Engineer: An exposed tryptophan sits among the strands of our target site, on a DUF3127 domain-containing protein from the Bacteroidota/Chlorobiota group.

The target sequence is: MSFEIKGKVLKILDEQTGASKNGEWKRKDFVIETAEAYPKKICFSLWNDKIKQLETEAVEIGDEVRVMFNVASREYNGKWYNDITAYQIDNITRKEQEKGGIISPQPENEIINFDILASEEQDDDLPF

The starting design, a helical minibinder of 89 residues, is: SAEEERELRLPEREGMLGQMFMALDEEERNSPEKLRRFLRNFEDDAEDVLRELEEVRNPEFKRQIREELREIREQIERALREAERRAAQ

Folding the sequences together gives this model.
């Protein structure tokens, strides 16, 4: 039972670690905001080797991502807790930036890619 | 109190074990070797939880933790049987 959802990354929280008989476990949470008429915030947990996807997908705050996750619930003392566990992240923003850069080769050769000034123009020319 | 701290900490530790299983991707769930390794690691960590649980006096709390661990184990074992069956085809 697998789900996926798209949203904009709002926060990437600090990694938590602990010890077990089998070594060290690691957990890193991140929060997205959905692109609905009434946006919702969802906090996902990444565990162990899945955390490296934040680096391999170059996830940054503000990026739009697709998160694949599972949900399960547990009950203690009459209260229910929901676990939302991510196992894959695809960075849509990075993919679009790479596509955009590939599409405009000629202007870069003659003028447009200067530099220039370029720093502020580069920021403005990455329209998300 | 120490008992109140255990009743807060033990459910969190048990929940982490379940979340680690939910974090397996498709390749891992289809690998008997990786699932066997995961099951061994789960059994070791669950044993630690159960050892601490022996000091808890609340019998309903103890039953709940034991039941959750058993359910996680059954899910892992089912995934392993499925992966072994696919590998035999």
């Amino acid at each position: 039972m697998s789900f996926e959802i798209k949203g904009k990354v709002l926060k990437i929280l600090d990694e938590q670690t602990g010890a077990s008989k089998n070594g060290e476990w690691k957990r890193k949470d991140f929060v997205i905001e959905t692109a609905e008429a009434y946006p919702k915030k969802i906090c996902f947990s990444l565990w162990n080797d899945k955390i490296k996807q934040l680096e391999t997908e170059a996830v940054e705050i503000g990026d739009e991502v697709r998160v694949m996750f599972n949900v399960a619930s547990r009950e203690y003392n009459g209260k229910w807790y929901n676990d939302i566990t991510a196992y894959q992240i695809d960075n849509i923003t990075r993919k679009e930036q790479e596509k955009g850069g590939i599409i405009s080769p000629q202007p870069e050769n003659e003028i447009i890619n200067f530099d220039i000034l370029a720093s502020e123009e580069q920021d403005d020319d990455l329209p998300f | 109190s120490a008992e109140e701290e255990r009743e807060l900490r033990l459910p969190e530790r048990e929940g982490m074990l379940g979340q680690m299983f939910m974090a397996l991707d498709e390749e891992e769930r289809n690998s008997p070797e990786k699932l066997r390794r995961f099951l061994r690691n789960f059994e070791d960590d669950a044993e630690d939880v159960l050892r601490e649980l022996e000091e808890v006096r609340n019998p309903e709390f103890k039953r709940q933790i034991r039941e959750e661990l058993r359910e996680i184990r059954e899910q892992i074992e089912r995934a392993l049987r499925e992966a072994e069956r696919r590998a035999a085809q």

How do they meet?

Analyst: That tryptophan is the target's Trp47, and the binder's first helix lies across it and Trp25. The target's Tyr76, Lys21 and Lys50 provide further contacts. Every structure here, and every rise or fall in binding, comes from computation, with no measurement to confirm it.

Engineer: What do P11G in the binder's first helix and I65A in its fourth do?

Analyst: Predicted affinity is lower, so the start remains the running best. Pro11 and Ile65 both rest against the target's Tyr76. Their smaller replacements largely let go, and position 11 loses its backbone hydrogen bond to the target's Arg74. The binder's Phe61 now reaches Tyr76, apparently without making up the loss.

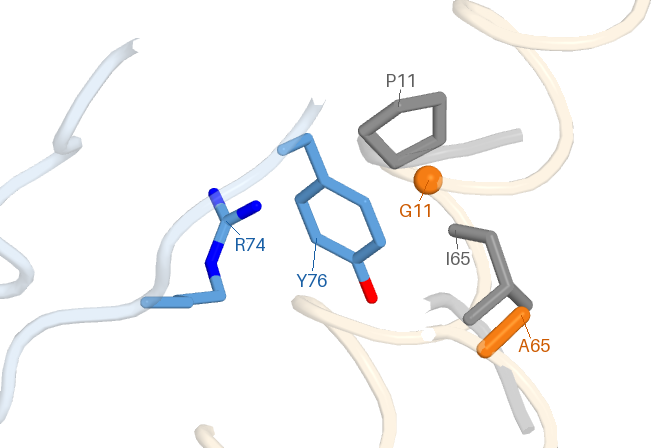
P11G and I65A beside target Arg74 and Tyr76, with old side chains gray, new ones orange and target residues blue. These views use one predicted model apiece and draw its polar contacts as dashes; the discussion ignores those that don't recur across predictions.

Engineer: And M22K, in the first helix, with I65T?

Analyst: The predicted effect is strongly negative. Met22 lies against the target's Asn70, Ala72 and Thr85, a patch that may be inhospitable to a charge, while threonine shortens the side chain that meets Tyr76. The candidate cannot be placed reliably, so either could be responsible.

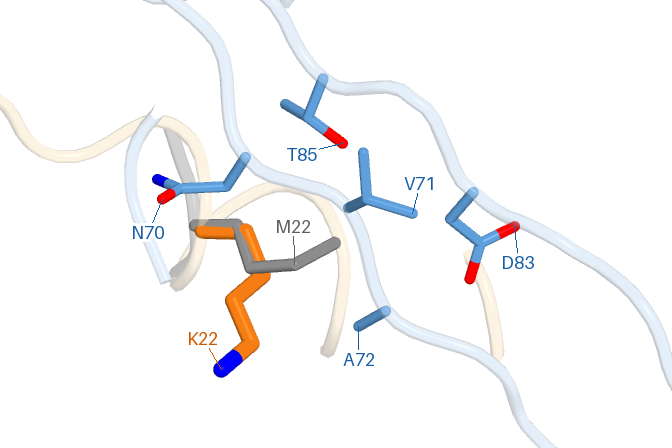
M22K near target Asn70, Ala72 and Thr85.

Engineer: What about M20Y and A23F, both in the first helix?

Analyst: The pair is predicted to be highly deleterious. Met20 touches both target tryptophans, and Ala23 sits against Trp47. Aromatic rings may crowd that space, though there is no dependable model of the complex to show it.

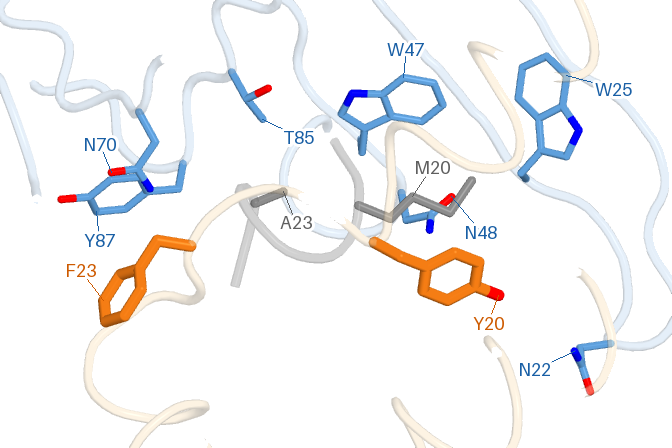
M20Y and A23F overlaid on the earlier design's pose, near target Trp25, Trp47 and Tyr87.

Engineer: How does D48Y in the third helix fare with Q64L in the fourth?

Analyst: Predicted affinity is far lower. Asp48 forms a salt bridge with the target's Lys21, and Gln64 leans on its Tyr76. Both replacements are more hydrophobic, but the binding geometry becomes uncertain, leaving the cause unresolved.

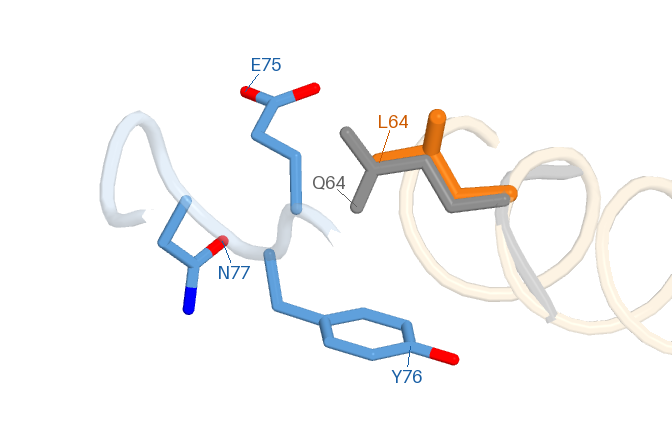
Q64L superimposed on the earlier design's pose, with target Glu75, Tyr76 and Asn77.

Engineer: Take M16Y in the first helix and D45N in the third.

Analyst: They are predicted to be deleterious. Met16 contacts the target's Trp25 and Trp47, whereas Asp45 only grazes the region around its Lys21. A rigid ring might fit the tryptophans less well than a flexible chain, but the new contacts cannot be assigned.

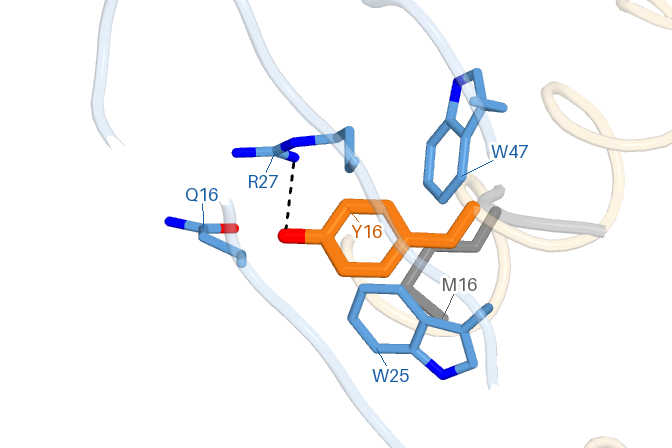
M16Y beside target Trp25, Arg27 and Trp47.

Engineer: And M16R with A23S?

Analyst: Predicted affinity is higher, making this the running best. Arg16 keeps both tryptophan contacts, plausibly adding attraction between its positive charge and their rings. Ser23 preserves alanine's contact with Trp47 and backbone hydrogen bond to the target's Lys50. The binder's Glu14 also gains a salt bridge to the target's Arg74. Neither substitution can be credited alone.

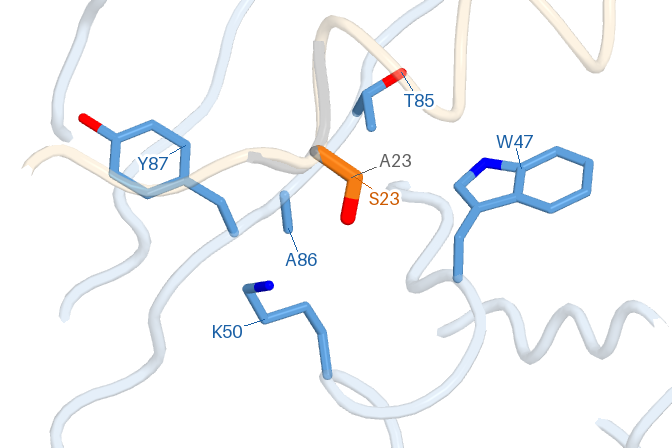
A23S near target Trp47, Lys50 and Tyr87.

Engineer: What does D25N do, in the loop after the first helix?

Analyst: Its predicted effect is negative, so Asp25 stays. Aspartate touches the target's Lys50 and Tyr87, while asparagine retains only Lys50. Losing that ring contact and a negative charge beside the lysine probably explains the drop.

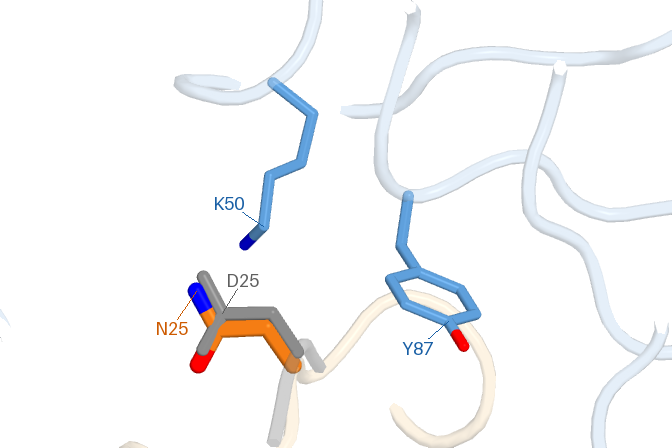
D25N with target Lys50 and Tyr87.

Engineer: How about P11W?

Analyst: It is predicted to be beneficial and joins the running best. Trp11 keeps the backbone hydrogen bond to the target's Arg74, spreads over Arg74, Glu75, Tyr76 and Tyr81, and hydrogen-bonds to the Glu75 backbone. Tyr76 exchanges the binder's Glu14, Gln64 and Ile65 for Leu8 and Phe61. The broad ring seems to cover surface that proline cannot reach.

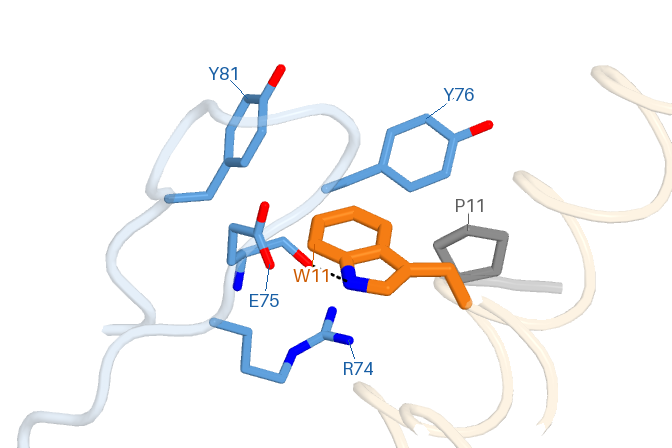
P11W among target Arg74, Glu75, Tyr76 and Tyr81.

Engineer: What follows from R13Q in the first helix and E26P in the second?

Analyst: The predicted effect is positive, and both carry forward. Pro26 meets the target's Tyr87, where glutamate has no lasting contact. Proline suits aromatic faces and helix starts, so it is the likelier contributor. Position 13 makes no stable target contact either way, although an indirect effect is possible.

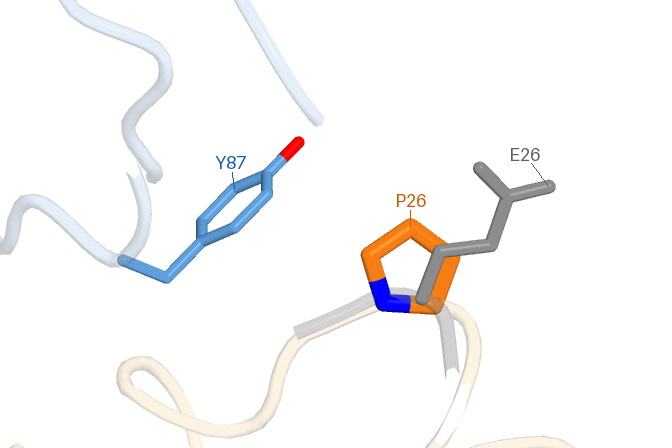
E26P beside target Tyr87.

Engineer: And E14S with G15N, neighbours in the first helix?

Analyst: This candidate has lower predicted affinity. Asn15 touches the target's Arg74 and hydrogen-bonds to its Asp83, but Arg74 loses both the Glu14 salt bridge and the backbone hydrogen bond with Trp11. A side chain at 15 may disturb how the helix sits.

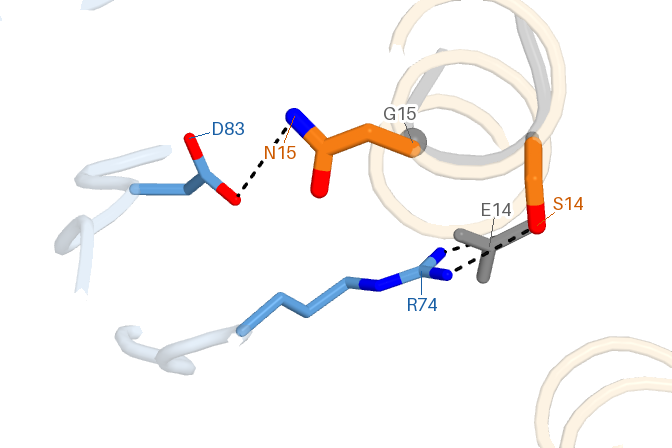
E14S and G15N near target Arg74 and Asp83.

Engineer: Consider E14D with E68H, in the fourth helix.

Analyst: Together they are predicted to be neutral, and neither is kept. The shorter Asp14 gives up the salt bridge to the target's Arg74, while His68 settles against that arginine, which Glu68 only brushes. These changes may cancel, or each may matter little.

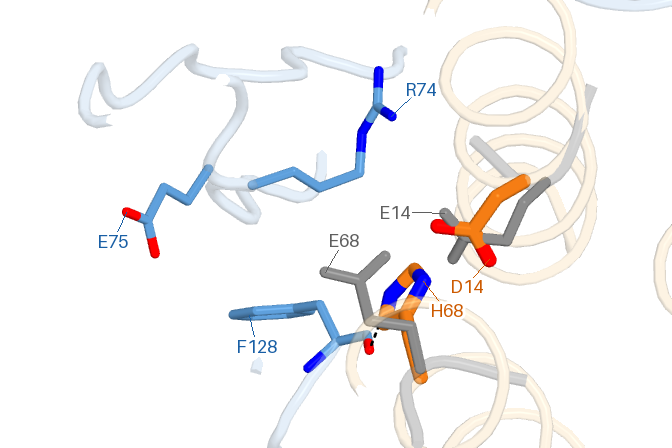
E14D and E68H with target Arg74 and Glu75.

Engineer: What about W11F and E14Q?

Analyst: Predicted affinity is essentially unchanged, so the running best stands. Phe11 covers the same target residues as tryptophan without the hydrogen bond to Glu75, and Gln14 lacks the salt bridge. This suggests aromatic coverage matters more than either polar interaction.

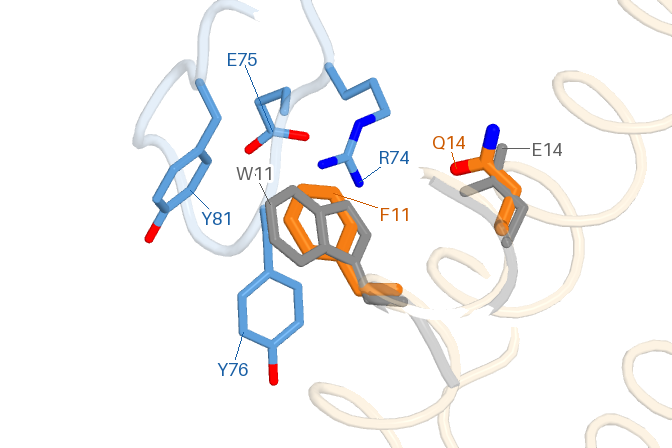
W11F and E14Q near target Arg74, Glu75, Tyr76 and Tyr81.

Engineer: And D48A with E60D, in the fourth helix?

Analyst: The predicted effect is neutral, and the pair is left behind. Ala48 loses the salt bridge to the target's Lys21, and position 60 stays out of the interface. The bridge looks dispensable, so its loss alone is unlikely to explain the D48Y and Q64L result.

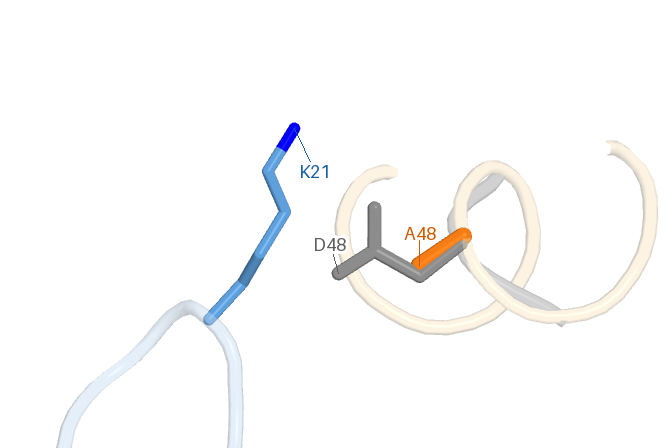
D48A beside target Lys21.

Engineer: How do E7R and E14R, both in the first helix, fare?

Analyst: They are predicted to be beneficial and enter the running best. The direct contacts do not explain it: position 7 still only skims the target's Tyr76, and Arg14 puts a like charge near Arg74 in place of a salt bridge. A shift in seating may contribute, since the binder's Leu8 gains a backbone hydrogen bond to Tyr76 and Met22 reaches the target's Val71, although Ser23 leaves Trp47.

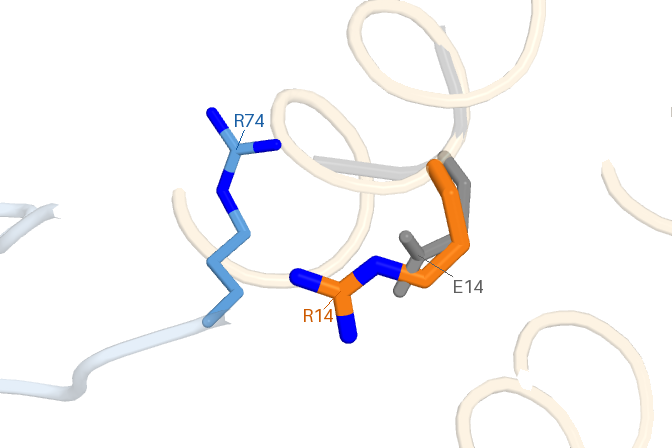
E14R next to target Arg74.

Engineer: What happens with W11F and G15Y?

Analyst: Predicted affinity is much lower. Unlike glycine, Tyr15 presses against the target's Trp47, Arg74 and Asp83 and hydrogen-bonds to its Arg27. However, the binder's Gln19 loses its hydrogen bond to Asp83, and position 11 loses its backbone bond to Arg74 and its hold on Glu75. Since W11F is tolerated alongside E14Q, bulk at 15 is the likelier cause.

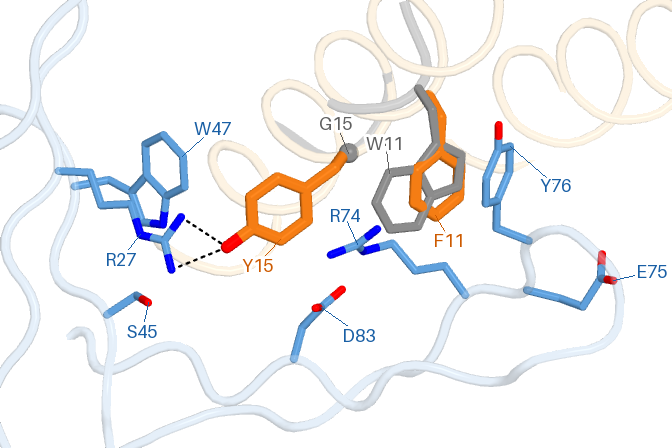
W11F and G15Y among target Arg27, Trp47, Arg74, Tyr76 and Asp83.

Engineer: And E4A in the first helix with E28L in the second?

Analyst: That combination is predicted to be strongly deleterious. Glu4 hardly reaches the target's Tyr76, whereas Glu28 forms a salt bridge with its Lys50, despite Asp49 nearby. Leucine may suit that charged patch poorly, but no trustworthy arrangement emerges, and the two effects cannot be separated.

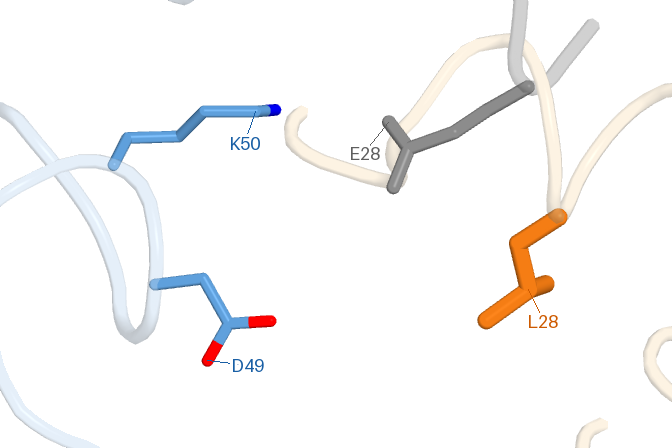
E28L near target Asp49 and Lys50.

Engineer: Which design is best overall?

Analyst: The one carrying E7R, P11W, R13Q, E14R, M16R, A23S and E26P. Its predicted affinity is far higher than the start's, and its interface is modelled with confidence.

Its sequence is: SAEEERRLRLWEQRGRLGQMFMSLDPEERNSPEKLRRFLRNFEDDAEDVLRELEEVRNPEFKRQIREELREIREQIERALREAERRAAQ

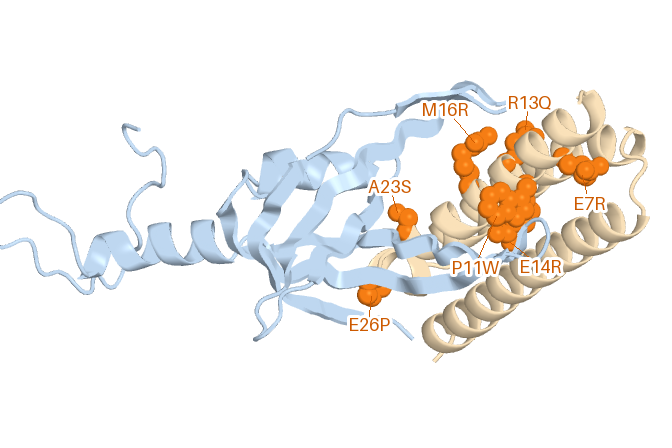
The whole final complex, with the target pale blue, the binder pale orange and side chains that differ from the start as orange spheres.

Engineer: So what does this target want from a binder?

Analyst: The predictions favor an interface carried by the first helix. An aromatic residue at binder position 11 covers the target's Arg74 to Tyr76 and Tyr81. Long, flexible Arg16 and Met20 lie on the target's tryptophans, Gln19 hydrogen-bonds to its Trp47, Asp83 and Thr85, and Met22 covers the patch around its Ala72. Further along, they favor a small residue at 23, acidic residues at 25 and 28 facing the target's Lys50, and proline at 26 against its Tyr87. Salt bridges from binder positions 14 and 48 appear optional.

Most of the evidence comes from paired substitutions, so the cautions are tentative. The predictions disfavor glycine at 11, aromatic rings at 16, 20 or 23, lysine at 22, removing the acids near Lys50, and replacing Gly15 with something larger, even when it adds contacts.